The target is the Peptidase A2 domain-containing protein of Candidatus Hakubella thermalkaliphila.

Target sequence: MIRFPYLRIGNDSYPVIPIRLYGPDGNVLTRALLDSGARISLFQADLAQAIGVDVESGEPIYLEGIGGRILGYTHTLTYEINGHTFIGRIAFSRELLISFNLPGRHGFFENFAVVFDESRQEIRLLTE

Starting nanobody, numbered sequentially along the chain: QVQLVESGGGLVQVGGSLRLSCVVSGSISGPTAIGWYRQAPGKRREMVADIIDTGSTNYAGSVKGRFTISRDNAKKTSYLQMNNVKPEDTGVYYCRLLTLKTYWGQGTQVTVSS

In silico complex, binder last:
């Protein structure tokens, strides 16, 4: 079991976890907002550059949202949460505006049972 | 220490079939994915297909329904079955092994002729 306290921003708390992405040229530590409604994991393209991933070499995918659709490119990557290593498929997008990265059902939630404990302000990831 | 050897490339007629193999040698631990990428002259290297150790597969839209990726974990080998090949499938095909590191093979040429 892996535990993370919610991230406080002002008077609000958010289910944000640290995730390390691995690529050919290194790794990068980033943060991601857990949203069980996201179908696919979506990360900012600047992170791909930092680890040596050619964004457009992935398979193009369109992601539908309230403001329209954005173009991303899917890649199979190794990522790490609290010292535990996983392989998953994630999309990088140059069109992702400023926010937290969004782990989705593909590439993230399929590896965990996730507990959002609002009363304790913490996330628990159950492996298996 | 980790090495990837591709084989099975060559000349194939339009509409024909070809099977590529990638044999992995060396010590590997933890989760893995094996994939195939291709590069035509003057183009960027692009993903064709991959398969992760859970058996989940992914394909580029241009090859879906025509190509099939598989892996034999006992033989540490990945296969790419290429059916109904088209001229745009011509290029150098690279095997990729993903662990904490990324490993590439030397590539095998596939040429589709009419």
């Amino acid at each position: 079991m892996i535990r993370f306290p919610y991230l406080r921003i002002g008077n609000d708390s958010y289910p944000v976890i640290p995730i390390r992405l691995y690529g050919p040229d290194g790794n990068v530590l980033t943060r991601a907002l857990l949203d069980s409604g996201a179908r696919i994991s979506l990360f900012q393209a600047d992170l791909a550059q930092a680890i040596g991933v050619d964004v457009e070499s992935g398979e193009p995918i369109y992601l539908e949202g309230i403001g329209g659709r954005i173009l991303g490119y899917t890649h199979t990557l190794t990522y790490e949460i609290n010292g535990h290593t996983f392989i998953g498929r994630i999309a990088f997008s140059r069109e992702l505006l400023i926010s937290f990265n969004l782990p989705g059902r593909h590439g993230f939630f399929e590896n965990f049972a996730v507990v959002f404990d609002e009363s304790r302000q913490e996330i628990r990831l159950l492996t298996e | 220490q980790v090495q990837l050897v591709e084989s099975g490339g060559g000349l194939v007629q339009v509409g024909g079939s070809l099977r590529l193999s990638c044999v992995v040698s060396g010590s590997i631990s933890g989760p893995t994915a094996i994939g195939w990428y291709r590069q035509a002259p003057g183009k960027r290297r692009e993903m064709v297909a991959d398969i992760i150790d859970t058996g989940s597969t992914n394909y580029a839209g241009s090859v879906k329904g025509r190509f099939t990726i598989s892996r034999d974990n006992a033989k540490k080998t990945s296969y790419l079955q290429m059916n109904n090949v088209k001229p745009e499938d011509t290029g150098v095909y690279y095997c990729r092994l993903l662990t904490l590191k990324t490993y590439w093979g030397q590539g095998t040429q596939v040429t589709v002729s009419s």

All structures and binding outcomes here are computed predictions, not measurements.

## Variant 1: positions 52 and 98

Should the binder carry I52→Y/L98→H, its predicted affinity falls. In the starting design, I52 in CDR2 lies against the target's T76, I87 and R89, and L98 in CDR3 against its T76 and L77. The variant has no reliable placement. Rings may fit poorly here, though either substitution could be responsible.

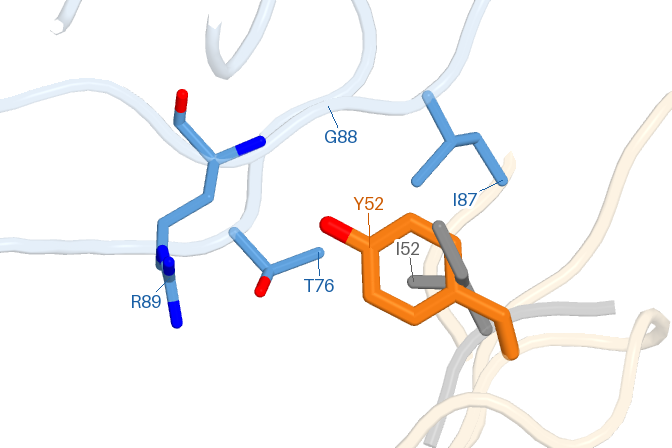
I52→Y beside target T76, I87 and R89, with the old side chain gray, the new one orange and target residues blue. Only one of the repeated predictions is pictured each time, with dashes for its possible hydrogen bonds; the text goes by what most predictions agree on, which may be fewer bonds.

## Variant 2: positions 50 and 59

The modeled complex suggests that D50→F/Y59→T loosens binding, leaving the pose uncertain. D50 in CDR2 hydrogen-bonds to the target's T76 and forms a salt bridge with its R89, and phenylalanine can do neither. The binder's Y59 only grazes the target, so D50 seems the likelier loss.

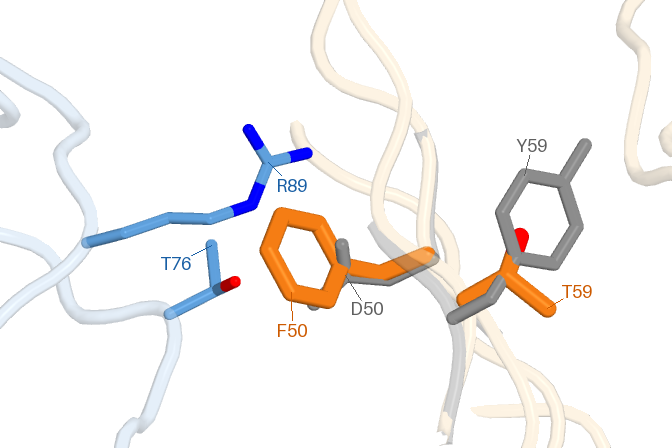
D50→F/Y59→T overlaid on the earlier pose, near target T76 and R89.

## Variant 3: positions 56 and 100

When S56→Q/L100→N is modeled, the complex is destabilized and has no dependable geometry. S56 in CDR2 hydrogen-bonds to the target's R89, while L100 in CDR3 rests on its Y22. Glutamine may be too long for the former role, or asparagine too short and polar for the latter.

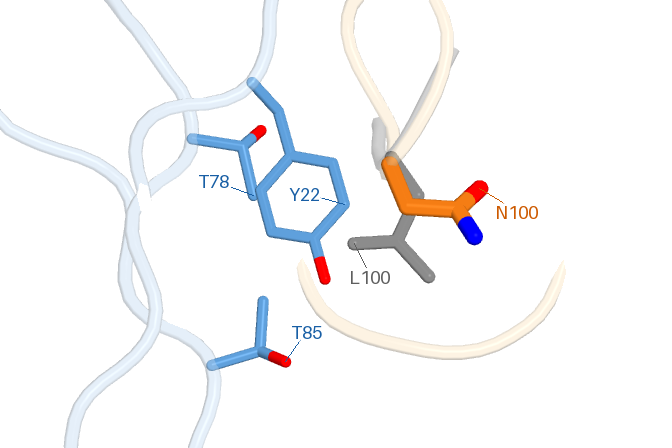
L100→N near target Y22, T78 and T85.

## Variant 4: position 100

With L100→K alone, predicted affinity rises sharply. Lysine keeps the contact with the target's Y22, adds packing on T85 and forms a salt bridge with E80. Its hydrocarbon stem and charged tip plausibly suit this mixed surface. The binder's P31 also gains target F86, although its M47 and R96 lose hydrogen bonds and R44 loses some packing. This becomes the working design.

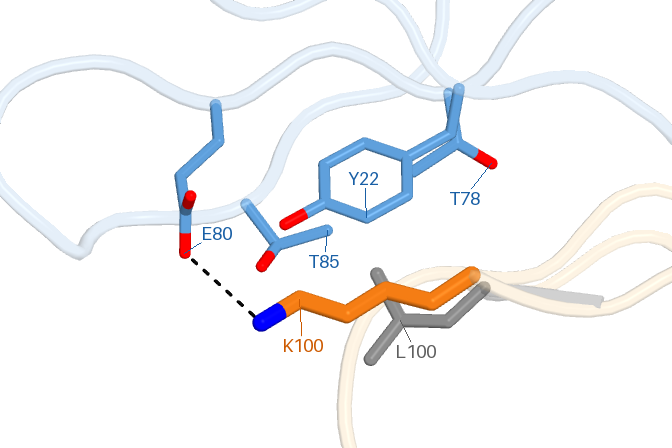
L100→K with target Y22, E80 and T85.

## Variant 5: positions 32 and 98

The model suggests that T32→N/L98→T tightens binding. Position 32 in CDR1 only brushes the target's I87 either way, while the smaller T98 keeps target L77 and releases T76. The binder's M47 and R96 recover their hydrogen bonds to the backbone of target S57 and T76, and R44 packs on target E56 again, though A33 and I52 lose target I87. Less bulk at 98 may let the binder settle, but neither substitution is isolated. Both are carried forward.

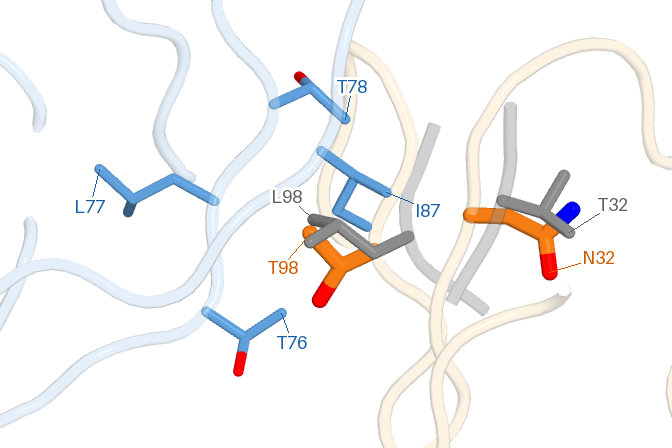
L98→T/T32→N near target T76, L77 and I87.

## Variant 6: positions 31 and 102

Modeling P31→R/T102→R leaves the complex about as stable as the working design. P31 in CDR1 covers the target's T85, F86 and I87, whereas arginine keeps only I87. R102 in CDR3 sits on target P24 as threonine does. Neither new charge finds a salt-bridge partner, and neither substitution is kept.

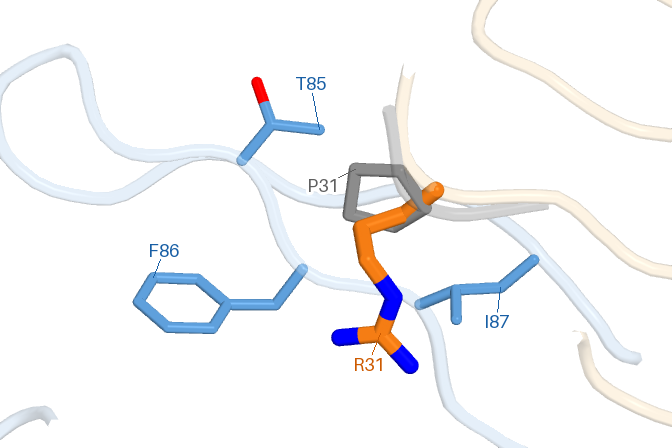
P31→R beside target T85, F86 and I87.

## Variant 7: positions 53 and 98

Should the binder carry D53→R/T98→M, its expected affinity drops. D53 in CDR2 skims the target's I87, and arginine makes no lasting contact. M98 trades target L77 for T76, and the binder's R96 loses its hydrogen bond to that residue's backbone. A longer side chain at 98 may crowd the site, though the charge reversal at 53 could also matter.

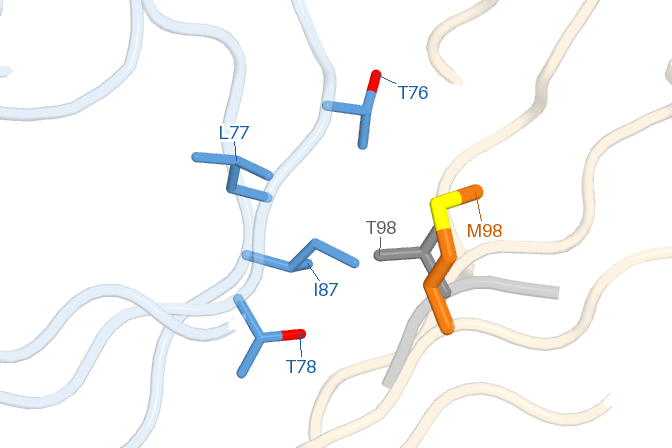
T98→M near target T76, L77 and I87.

## Variant 8: positions 100 and 102

The modeled complex suggests that K100→P/T102→V leaves binding essentially unchanged. Proline gives up the salt bridge to the target's E80 but keeps Y22 and T85 and adds T78, so packing may compensate for charge. Valine, shaped like threonine, stays on target P24. The working design stands.

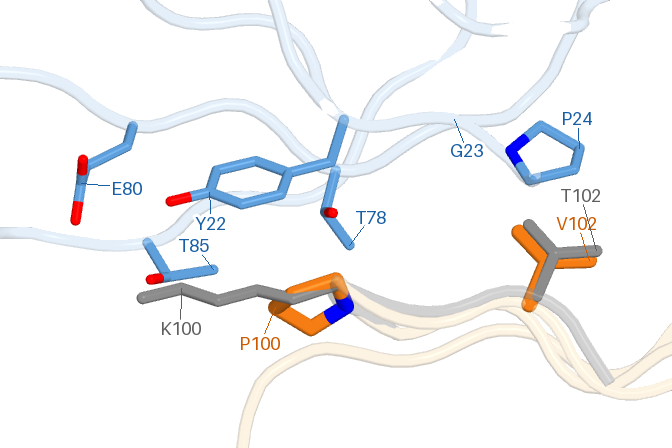
K100→P/T102→V with target Y22, P24, T78, E80 and T85.

## Variant 9: positions 50, 98 and 99

When D50→E/T98→K/T99→S is modeled, the complex is severely destabilized, with no trustworthy pose. Glutamate keeps the charge but may overshoot the target's T76 and R89, and lysine brings length and charge beside target L77. The binder's T99 makes a backbone hydrogen bond with target T78, which serine could in principle keep. The effects cannot be separated.

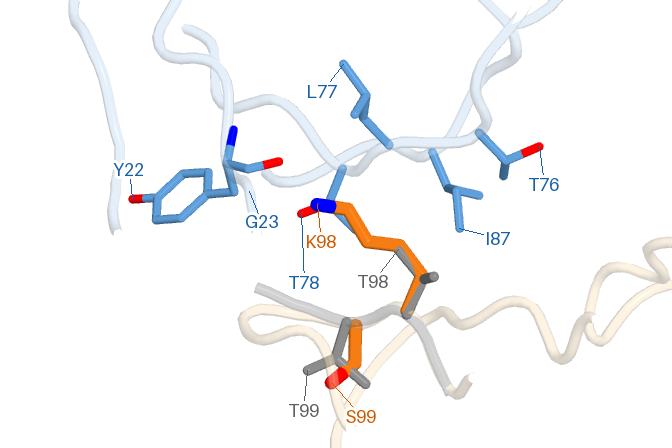
T98→K/T99→S overlaid on the earlier pose, near target T76, L77 and T78.

## Variant 10: positions 50 and 102

With D50→G/T102→D, predicted affinity falls steeply and the binder's position becomes uncertain. Glycine removes the carboxylate that engages the target's T76 and R89, while aspartate puts a charge by its nonpolar P24. Position 102 has tolerated other changes, which casts more suspicion on position 50.

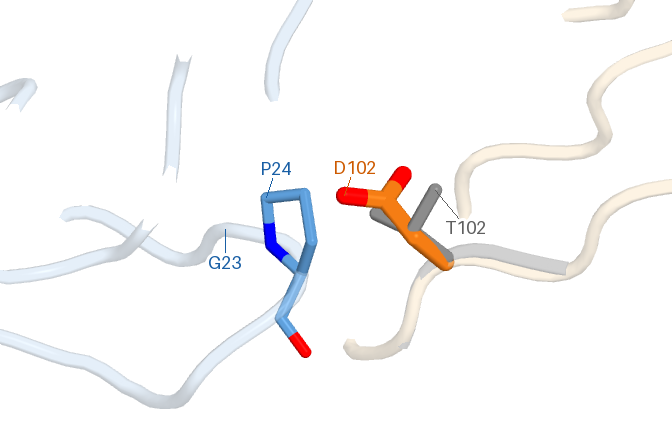
T102→D overlaid on the earlier pose, beside target G23 and P24.

## Variant 11: positions 50, 52 and 58

The model suggests that D50→W/I52→Y/N58→W greatly loosens binding, and it cannot place the binder convincingly. The original residues all touch the target's R89. Large rings there remove the salt bridge and probably overcrowd the arginine.

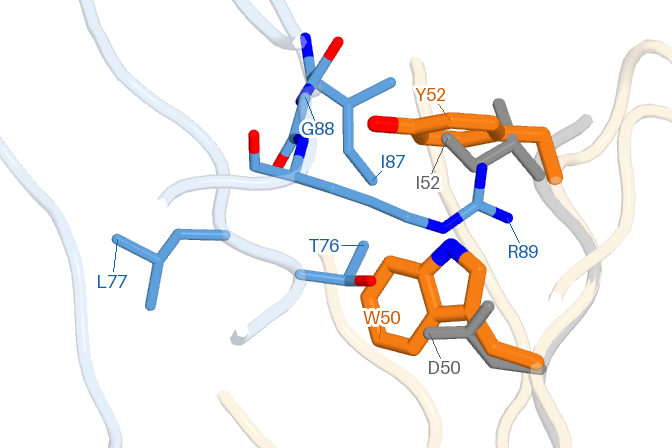
I52→Y/D50→W overlaid on the earlier pose, near target T76, I87 and R89.

## Variant 12: positions 32, 50 and 57

Modeling N32→P/D50→Q/T57→I strongly destabilizes the complex, and no clear pose emerges. The binder's N32 and T57 are marginal contacts, whereas glutamine at 50 cannot form the salt bridge to target R89. That loss is a plausible cause, although proline might also distort CDR1.

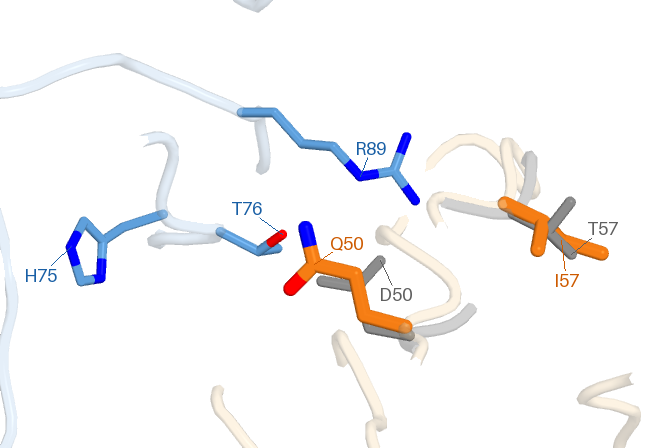
D50→Q/T57→I overlaid on the earlier pose, near target H75, T76 and R89.

## Variant 13: positions 31 and 100

Should the binder carry P31→Y/K100→R, its computed affinity declines. Tyrosine keeps the target's T85 and I87 but loses F86. Arginine retains target Y22 and the E80 salt bridge, and hydrogen-bonds to T85 instead of packing on it. Poorer packing around T85 and F86 may be the cost, but similar losses are tolerated in variant 6, so the contacts do not settle it.

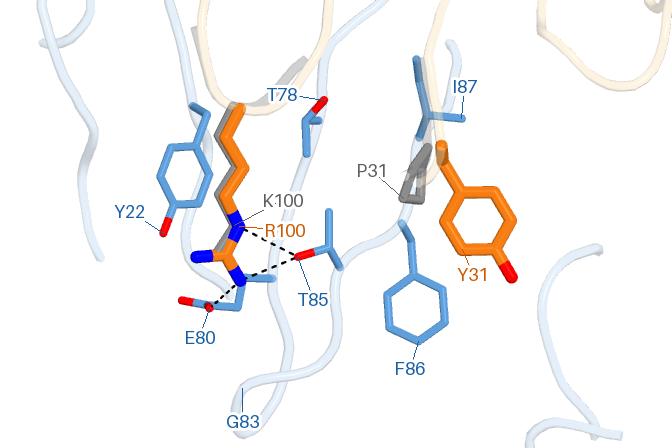
K100→R/P31→Y with target Y22, E80, T85, F86 and I87.

## Variant 14: positions 31 and 50

The modeled complex suggests that P31→G/D50→Y weakens binding drastically, leaving the docking unresolved. Glycine removes the ring lying on the target's T85, F86 and I87, and tyrosine cannot match aspartate's charge pairing with R89. Every replacement of the binder's D50 has accompanied a predicted loss, though always alongside other substitutions.

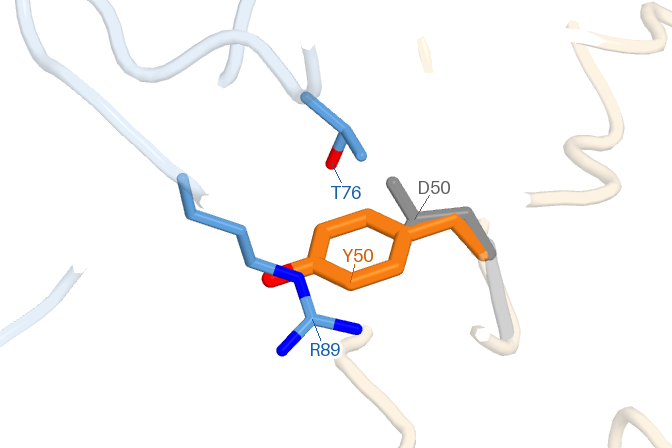
D50→Y overlaid on the earlier pose, near target T76 and R89.

## Variant 15: positions 56, 58 and 102

When S56→N/N58→G/T102→I is modeled, the complex is stabilized. N56 preserves serine's hydrogen bonding to the target's R89, while G58 nearly withdraws from that residue. I102 extends its packing from target P24 to G23. Better nonpolar coverage or more room around R89 could explain the gain, and the three are carried forward together.

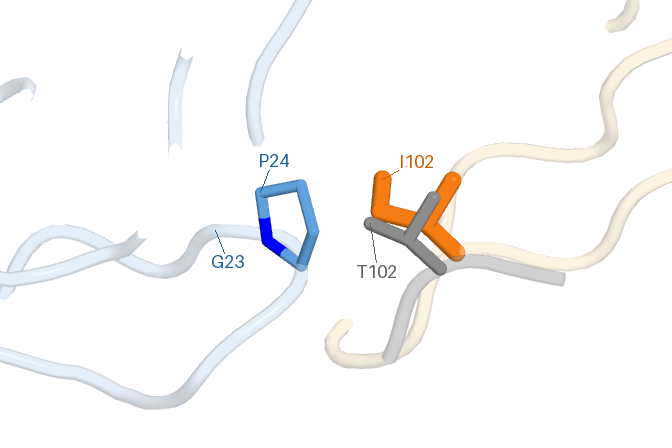
T102→I against target G23 and P24.

## Variant 16: position 100

With K100→P alone, predicted affinity holds about steady. Proline again sits on the target's Y22, T78 and T85 without the E80 salt bridge. The bridge therefore seems dispensable when this patch is well covered. The working design keeps lysine.

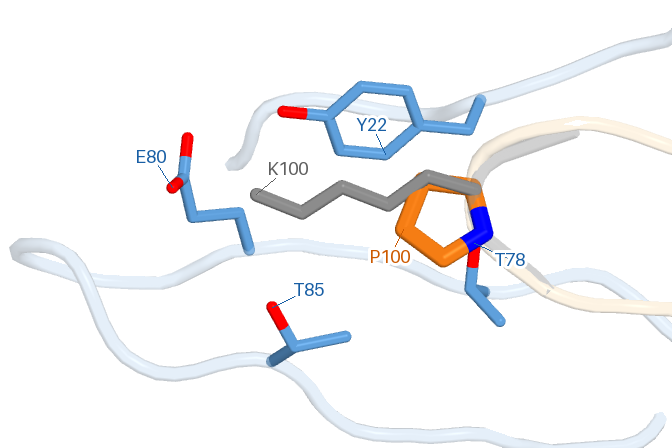
K100→P with target Y22, T78, E80 and T85.

## Variant 17: positions 31 and 100

The model suggests that P31→F/K100→L loosens binding markedly, with no credible pose. Returning to leucine reverses the substitution of variant 4, where leucine touches the target's Y22 but not T85 or E80. Phenylalanine may also fit less well than proline against target T85, F86 and I87.

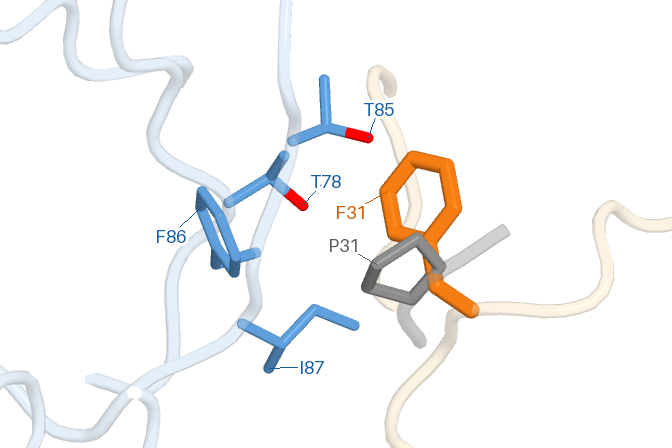
P31→F near target T85, F86 and I87.

## Variant 18: positions 32 and 100

Modeling N32→E/K100→P badly destabilizes the complex and leaves its arrangement in doubt. Since K100→P alone is neutral, N32→E is implicated, at least in this combination. N32 only grazes the target's I87, so the contacts do not explain the size of the effect.

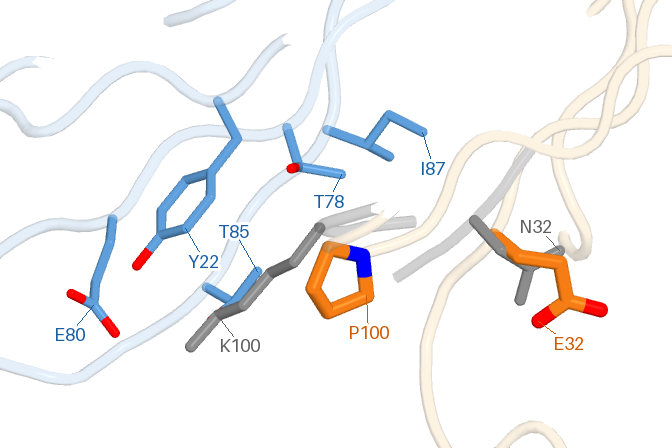
K100→P/N32→E overlaid on the earlier pose, near target Y22, E80, T85 and I87.

## The overall best design

Variant 15 is the best design, carrying T32→N/S56→N/N58→G/L98→T/L100→K/T102→I. It has a confidently modeled interface and is predicted to bind far better than the start.

Final sequence: QVQLVESGGGLVQVGGSLRLSCVVSGSISGPNAIGWYRQAPGKRREMVADIIDTGNTGYAGSVKGRFTISRDNAKKTSYLQMNNVKPEDTGVYYCRLTTKKIYWGQGTQVTVSS

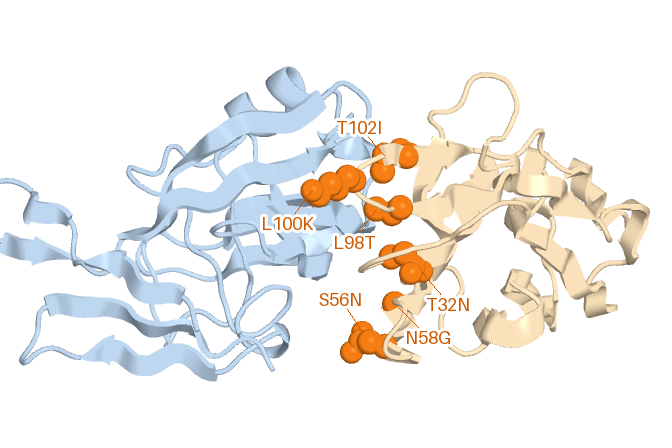
The final complex, with the target pale blue, the binder pale orange and side chains that differ from the start as orange spheres.

## What this target wants

The predictions favor keeping the binder's D50, paired with the target's T76 and R89. Around that arginine, they favor isoleucine at binder position 52, a small hydrogen-bonding residue at 56 and little bulk at 58.

In CDR3, they favor lysine or proline at 100 to cover target Y22 and T85, with lysine also reaching E80. Compact threonine suits 98, against target L77 and I87. Position 102 is more permissive, with isoleucine covering target G23 and P24. In CDR1, P31 covers target T85, F86 and I87.

The best model also retains hydrogen bonds involving the target's backbone or the binder's own, linking binder M47, G61, R96 and T99 to target S57, E59, T76 and T78, respectively. A salt bridge joins the binder's framework R44 to target D54.

The predictions argue against replacing the binder's D50, placing aromatic rings at 31 or 52, lengthening 98, returning to leucine at 100 or putting glutamate at 32. Most of these cautions rest on combined substitutions, so they are less certain than the predicted benefit of L100→K.